Scientist: The target is a putative purine phosphoribosyltransferase related protein from Prochlorococcus.

Target sequence: MNKLSWIEFDECINSIHNQCKNKKFEGVYGFPRGGLCLAVALSHSLELPLLEEPKNNSLIIDDIYDTGYTLEKIKHIKGSETHVWVSKKKPTWWNSYRYIEDNEWIIFPWESVNAANKDRDLFYKSR

Starting binder: RSLPLDDEEIKEIAVHLFRRAIRRGASVEEAREIARDFYRAAGGEGDTDDLDERLDVAERIVLR

The predicted pose of the binder on its target:
Amino acid sequence: MNKLSWIEFDECINSIHNQCKNKKFEGVYGFPRGGLCLAVALSHSLELPLLEEPKNNSLIIDDIYDTGYTLEKIKHIKGSETHVWVSKKKPTWWNSYRYIEDNEWIIFPWESVNAANKDRDLFYKSR
Amino acid sequence: RSLPLDDEEIKEIAVHLFRRAIRRGASVEEAREIARDFYRAAGGEGDTDDLDERLDVAERIVLR
């Protein structure tokens, strides 16, 4: 399992901020719940409204791209940019701070190891 | 990630966002607002007394 740190959280936010600070977005949206914490930080640092839904010309944030089930639904949104902390697939139309090609389970810094183990076990049992 | 966060995880994130805001030059009042905004948006309970206690602790640490 890969435990991500709060230090990397801040580095990821700073990286996205630096890539986006000179662009004109109408707001930032973060997919609940992991993407929301990144989006709140970016909303304040970029001085952009936090949006309740993805829309045209918005910065779209998530914590992970794995299967694409969530993010592929918003791929078509005009003028948007999509950034994730971790991608389990080689990025094409989205941006990622960290690419992890192996099958290791990711533990975000806000997750407990015990809760993450339960979620991993339930996920694999439901396949 | 689409999995639910429990209330403890939401509070931990909120406290981190407070500390980050302070390090970036926000006032304590602004940093508290950021943390409380996240807590509510993430589905936190309406009563924020425990969150406020944690933010009080975090504030004392950053003011050292």

Colleague: All the structures and binding effects here come from computer prediction, not laboratory measurement.

Scientist: How does swapping Arg1 to Glu, in the binder's opening loop, affect the favourability of binding?

Colleague: It is predicted to be about unaffected, so the starting design remains the current lead. Arg1 lies against the target's Phe108 and forms a salt bridge with its Glu111, while Glu finds no lasting partner. That charge pair at the chain's tip seems to be worth little.

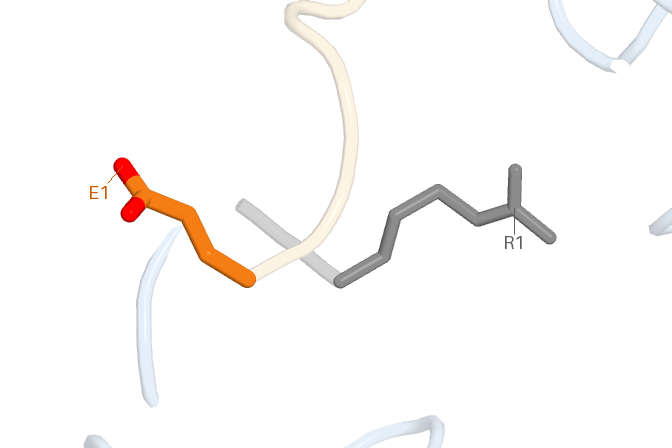
Arg1 to Glu, with the old binder overlaid on the new pose, old side chain gray and new orange; target residues, blue in these views, are too distant to appear here. Only one of the repeated predictions is pictured each time, with dashes for its possible hydrogen bonds; the description keeps to bonds found in a majority of the models.

Scientist: If we swap Arg1 to Gln instead, does the binder hold on any differently?

Colleague: Not really; the predicted hold is much the same, and the current lead stays. The neutral Gln leaves the target's Phe108 and Glu111 to rest against its Trp105, which suggests a mobile end with several comparable resting places.

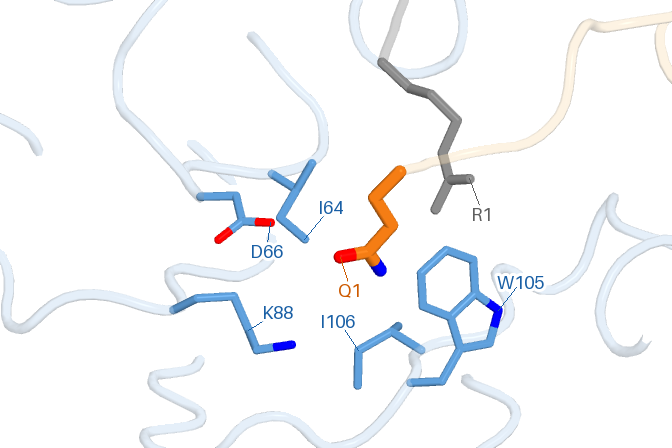
Arg1 to Gln, old binder overlaid on the new pose, with target Ile64, Asp66, Lys88, Trp105 and Ile106.

Scientist: Could Leu3 to Arg in that loop, with Glu12 to Ser in the first helix, give a tighter hold?

Colleague: No, the modelled hold stays similar, and neither swap is kept. Leu3 sits against the target's Asp119, whereas Arg only grazes that acidic area. Glu12 rests on and hydrogen bonds to the target's Trp6, which the shorter Ser hardly reaches. New contacts elsewhere, including a hydrogen bond from binder Glu9 to the backbone of target Ser112, may compensate.

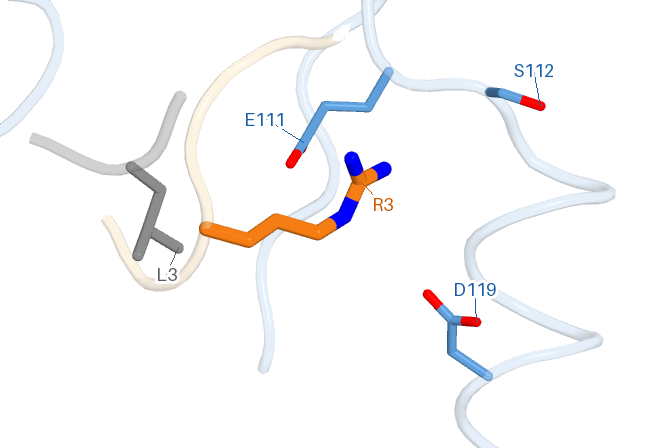
Leu3 to Arg, with target Glu111, Ser112 and Asp119.

Scientist: Will a design with Glu12 to Arg, plus Ala42 to Asn in the second helix, bind worse?

Colleague: Yes, it is predicted to bind worse, so both are dropped. Arg12 leaves the target's Trp6 to lie on its Trp110 and hydrogen bond to that backbone. Asn42 keeps alanine's backbone bond to target Arg33 and adds contact with target Leu36. Binder Leu3 also loses target Asp119. These exchanges don't clearly explain the decline, and neither swap can be blamed alone.

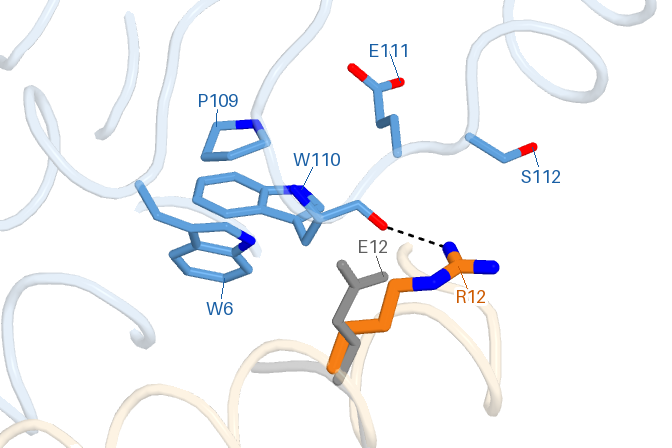
Glu12 to Arg, with target Trp6, Pro109, Trp110, Glu111 and Ser112.

Scientist: What happens to binding with Ile13 to Tyr, in the first helix?

Colleague: Predicted binding gets weaker, and the swap is discarded. The binder's Ile13 nestles among the target's Trp6, Cys37 and Trp110. With Tyr there is no reliable placement for the binder. Plausibly, this hydrophobic spot suits a compact side chain better than a long ring tipped with a hydroxyl.

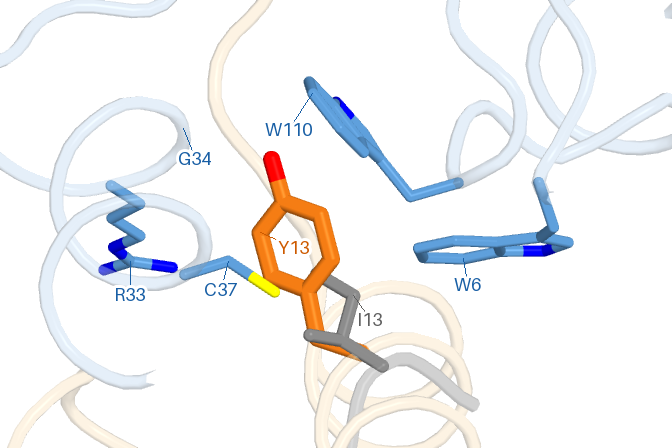
Ile13 to Tyr, with target Trp6, Arg33, Gly34, Cys37 and Trp110.

Scientist: How does Leu17 to Met, one helical turn along, affect how favourable binding is?

Colleague: It goes down sharply in the prediction, so Leu stays. Leu17 fits against the target's Phe9 and Val40, while the Met design has no trustworthy docked arrangement. Both residues are hydrophobic, so leucine's branched, less flexible shape may be what counts.

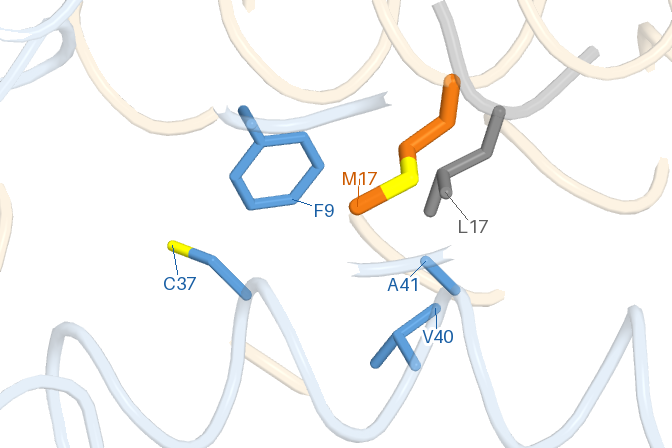
Leu17 to Met, with target Phe9, Cys37, Val40 and Ala41.

Scientist: If we swap Arg1 to His and, late in the first helix, Arg24 to His, does the hold differ?

Colleague: Not really; it is computed to be about as before, and the current lead stands. His1 gives up arginine's contacts without settling anywhere else. Arg24 only skims the target's Asn14, His17 and Ser45, and His24 just brushes that Asn14, so in this pose there seems little to lose.

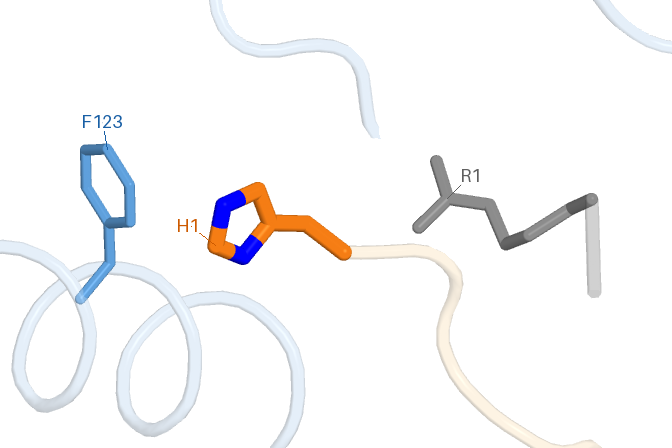
Arg1 to His, old binder overlaid on the new pose, with target Phe123.

Scientist: Could Ser2 to Thr in the loop, with Glu9 to Lys in the first helix, tighten the hold?

Colleague: No, the predicted hold is looser, and we keep neither. Ser2 has no regular partner, and Thr merely skirts the area around target Arg33. Glu9 lies against the target's Trp110 and Glu111, but Lys hardly meets them, despite a charge that could complement Glu111. Binder Glu12 also comes off target Trp6. The lost packing may be the cost, though the swaps aren't separated.

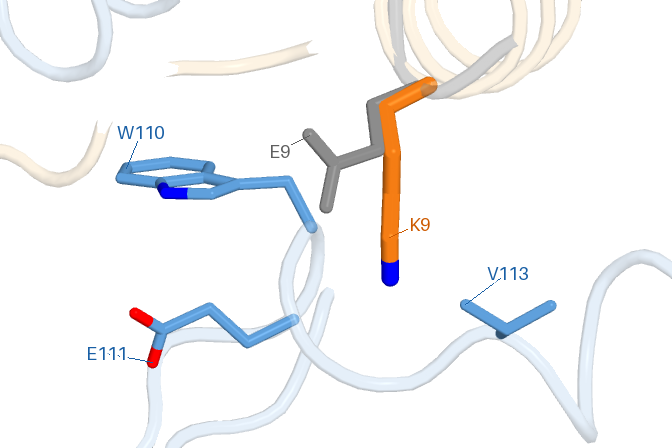
Glu9 to Lys, old binder overlaid on the new pose, with target Trp110, Glu111 and Val113.

Scientist: Is His16 to Trp, in the middle of the first helix, going to bind worse?

Colleague: Yes, worse by prediction, so it is set aside. His16 sits against the target's Trp6 and Phe9 and hydrogen bonds to its Asp10. With Trp, the binder's position becomes uncertain. The larger ring system may simply be too bulky beside those aromatics.

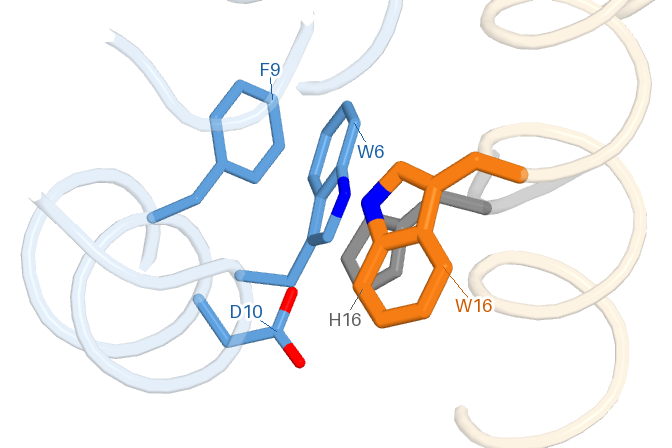
His16 to Trp, with target Trp6, Phe9 and Asp10.

Scientist: What happens if we go with Arg1 to Thr?

Colleague: Nothing really; predicted binding is roughly unchanged, as is the current lead. Thr trades the salt bridge for glancing contact around the target's Asp62, Asp63 and Ile64. With acidic, neutral and basic residues all faring alike, this position appears undemanding.

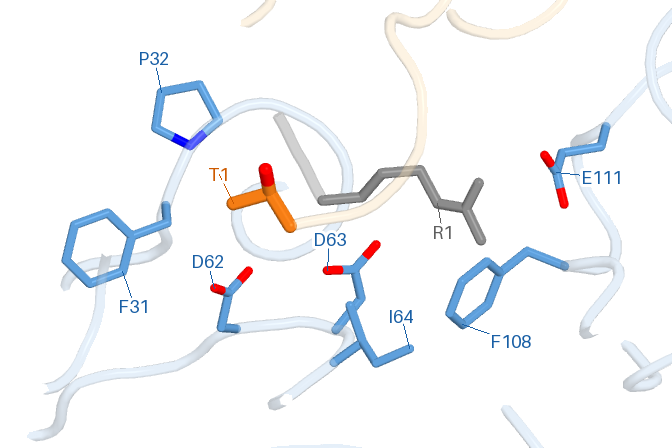
Arg1 to Thr, with target Phe31, Pro32, Asp62, Asp63, Ile64, Phe108 and Glu111.

Scientist: How is the favourability of binding affected by Arg20 to Trp, in the first helix?

Colleague: It goes up greatly in the prediction, and this design becomes the current lead. Arg20 pairs with the target's Asp10, hydrogen bonds to its Asn14 and touches its Ile13. Trp spreads across the target's Phe9, Asp10, Ile13 and Ala41 while still hydrogen bonding to Asp10. An indole offers both a broad nonpolar face and an NH donor, which probably suits this mixed surface.

The binder also shifts. Its Arg24 takes over the salt bridge to Asp10, its His16 hydrogen bonds to target Trp6, and its Leu17 reaches target Cys37. Meanwhile its Leu3, Glu9 and Glu12 lose packing contacts.

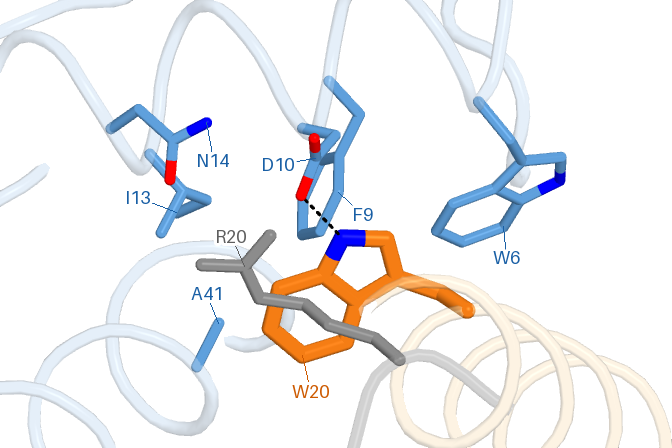
Arg20 to Trp, with target Trp6, Phe9, Asp10, Ile13, Asn14 and Ala41.

Scientist: If we now swap Arg24 to Phe, does the binder hold on differently?

Colleague: Yes, it is predicted to lose much of its hold, so Arg stays. In the current lead, Arg24 bonds to the target's Asp10 and Asn14. Phe can make neither polar link and rests on target Ser45 instead. The pose moves, and binder Trp20 loses its contact with Phe9 and its hydrogen bond to Asp10. Position 24 tolerated His earlier, but seems to matter now that it supplies the salt bridge.

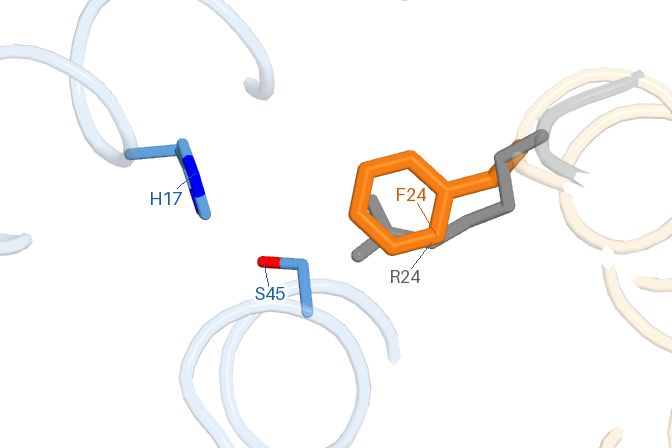
Arg24 to Phe, old binder overlaid on the new pose, with target His17 and Ser45.

Scientist: Could Leu5 to Gln, in the opening loop, give a tighter hold?

Colleague: No, the computed hold stays similar, and the swap isn't adopted. Leu5 leans on the target's Arg33, while the polar Gln has no persistent contact. The binder shifts, losing its His16 hydrogen bond to target Trp6 but bringing its Ala41 against target Leu36. The leucine contact looks dispensable.

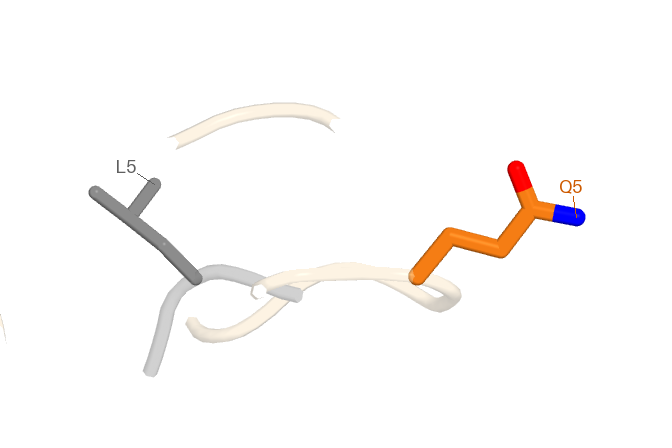
Leu5 to Gln, old binder overlaid on the new pose, with no target residue near enough to show.

Scientist: Is the design with Ser2 to Asn going to bind worse?

Colleague: No, about equally in the prediction, so the current lead is unchanged. Ser2 has no stable contact, and Asn only brushes the target's Arg33. Binder His16 again loses its hydrogen bond to target Trp6, with no evident cost.

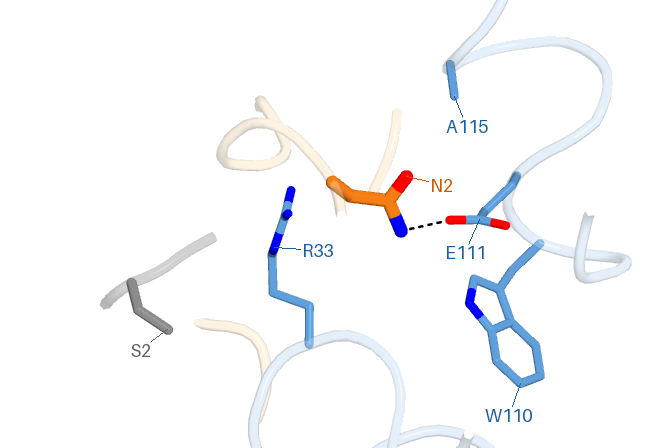
Ser2 to Asn, old binder overlaid on the new pose, with target Arg33, Trp110, Glu111 and Ala115.

Scientist: What happens with Leu17 to Phe and Arg23 to Pro, both in the first helix?

Colleague: Predicted binding gets much weaker, and both are rejected. Phe17 meets the same target residues as Leu, namely Trp6, Phe9 and Cys37. Arg23 only grazes that Trp6, and Pro makes no lasting contact. Yet the pose shifts, and binder Trp20 stops packing against target Phe9 and Asp10. The bigger ring could crowd the interface, or proline, lacking a backbone NH, could distort the helix. This design can't distinguish the two.

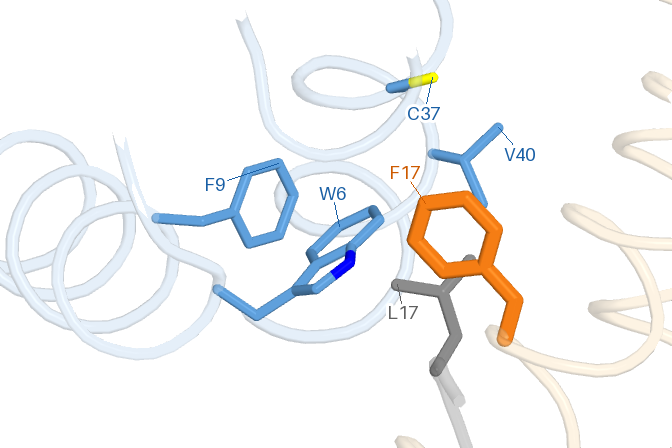
Leu17 to Phe, with target Trp6, Phe9, Cys37 and Val40.

Scientist: How do Trp20 to Ala and Arg23 to Val together affect the favourability of binding?

Colleague: It falls steeply in the prediction, so neither is carried forward. Ala scarcely reaches the target's Asp10 and leaves the rest of tryptophan's patch, while Val23 loses arginine's faint touch on target Trp6. The binder moves, and its Arg24 salt bridge breaks. Removing the indole is the likelier cause, given the earlier gain from Trp20, though Val may contribute.

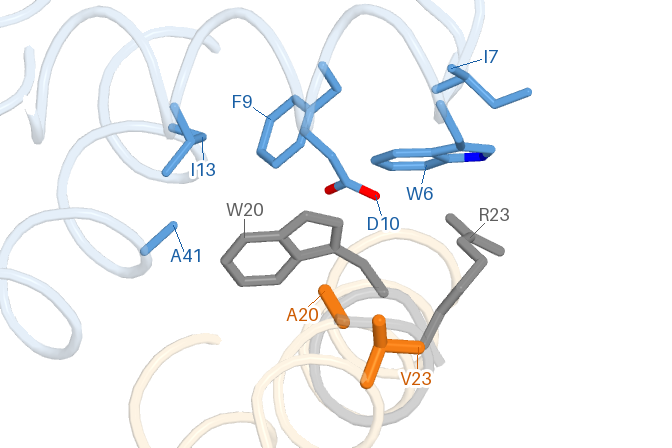
Trp20 to Ala and Arg23 to Val, with target Trp6, Ile7, Phe9, Asp10, Ile13 and Ala41.

Scientist: If we swap Ile34 to Val, in the second helix, does the hold change?

Colleague: Not really; the modelled hold is about the same, and Ile stays. Both branched side chains rest against the target's His44, so isoleucine's extra carbon seems unnecessary for that contact.

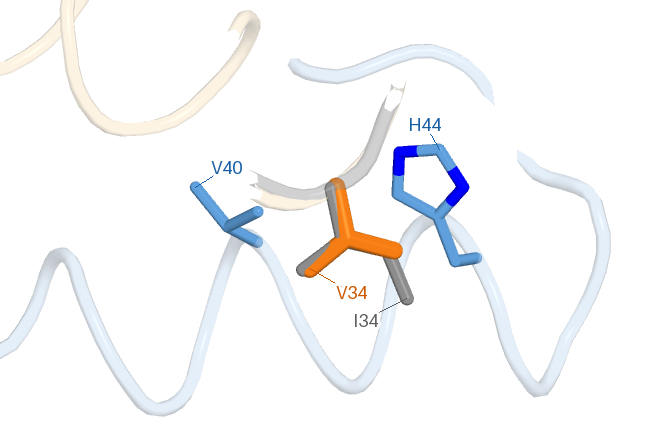
Ile34 to Val, with target Val40 and His44.

Scientist: Could Ser2 to Asn together with His16 to Gln give a tighter hold?

Colleague: Yes, a tighter hold is predicted, and this becomes the current lead with both swaps. Asn2, like Ser, has no steady partner. Gln16 lies on the target's Trp6 and hydrogen bonds to it, just as His does. Binder Trp20 now also reaches Trp6, and binder Arg24 settles against target Asp10, although binder Phe38 leaves target Val40. Since Asn2 alone made little difference, Gln16 probably drives the gain. Its slim, flexible side chain may leave room for neighbours, which would also fit the poor prediction for Trp there.

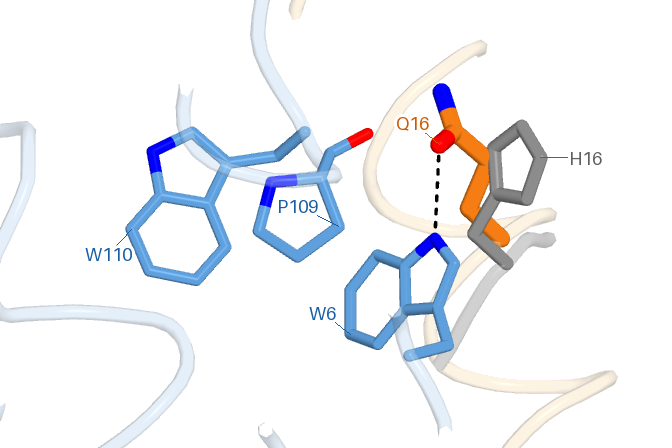
His16 to Gln, with target Trp6, Pro109 and Trp110.

Scientist: On this current lead, is Ile34 to Val going to bind worse?

Colleague: No, it is expected to bind about equally, and the swap isn't kept. Here Ile34 touches the target's Val40 and His44. The shorter Val keeps only His44, but binder Phe38 regains Val40, perhaps making up the difference.

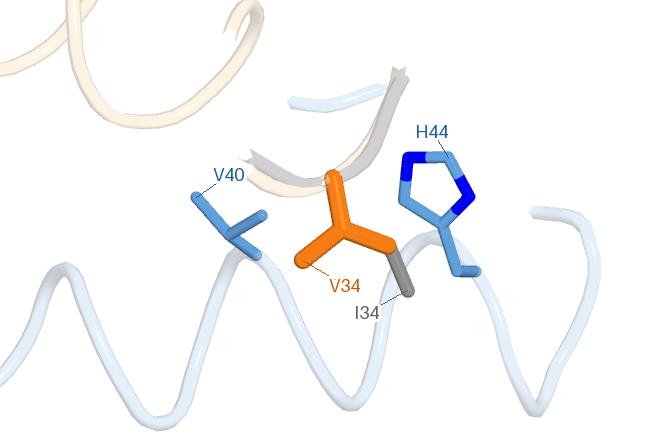
Ile34 to Val in the Gln16 design, with target Val40 and His44.

Scientist: Which design comes out best overall?

Colleague: The one carrying Ser2 to Asn, His16 to Gln and Arg20 to Trp. It is predicted to bind far better than the start, with a confidently modelled interface.

Final binder: RNLPLDDEEIKEIAVQLFRWAIRRGASVEEAREIARDFYRAAGGEGDTDDLDERLDVAERIVLR

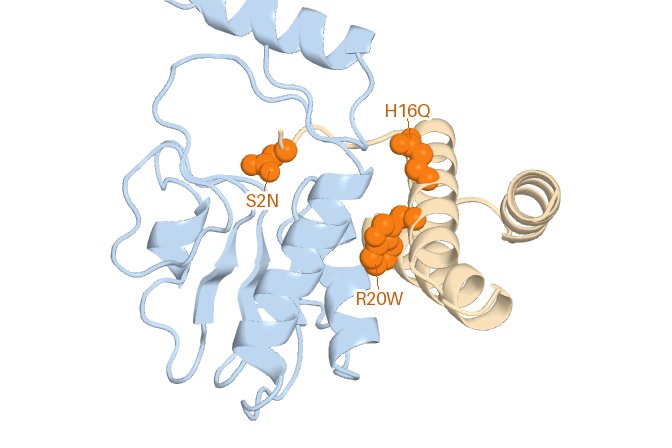
The final complex, with the target pale blue, the binder pale orange and side chains that differ from the start as orange spheres.

Scientist: So what does this target want from a binder?

Colleague: The predictions favour a helix laid along the target's Trp6, Phe9, Asp10 and Ile13. On the binder, that means Trp at 20 to cover the nonpolar surface and hydrogen bond to Asp10, and Arg at 24 to engage Asp10 and Asn14. They also favour a slim polar Gln at 16 against Trp6, Leu at 17 against Trp6, Phe9 and Cys37, and a compact Ile at 13 against target Trp110.

In the second helix, either Ile or Val at 34 serves against target His44. Binder Phe38 covers target Leu36 and Cys37, and binder Asp37 hydrogen bonds to His44, but neither is varied here. The opening loop seems tolerant, even though Arg1 ends up paired with the target's Asp62 and Asp63.

The predictions argue against bulky aromatics at 13 or 16, Met at 17, and Phe at 24 once Trp20 is present. Shrinking Trp20, or introducing Phe17 or Pro23, also looks risky, though that evidence comes from paired swaps.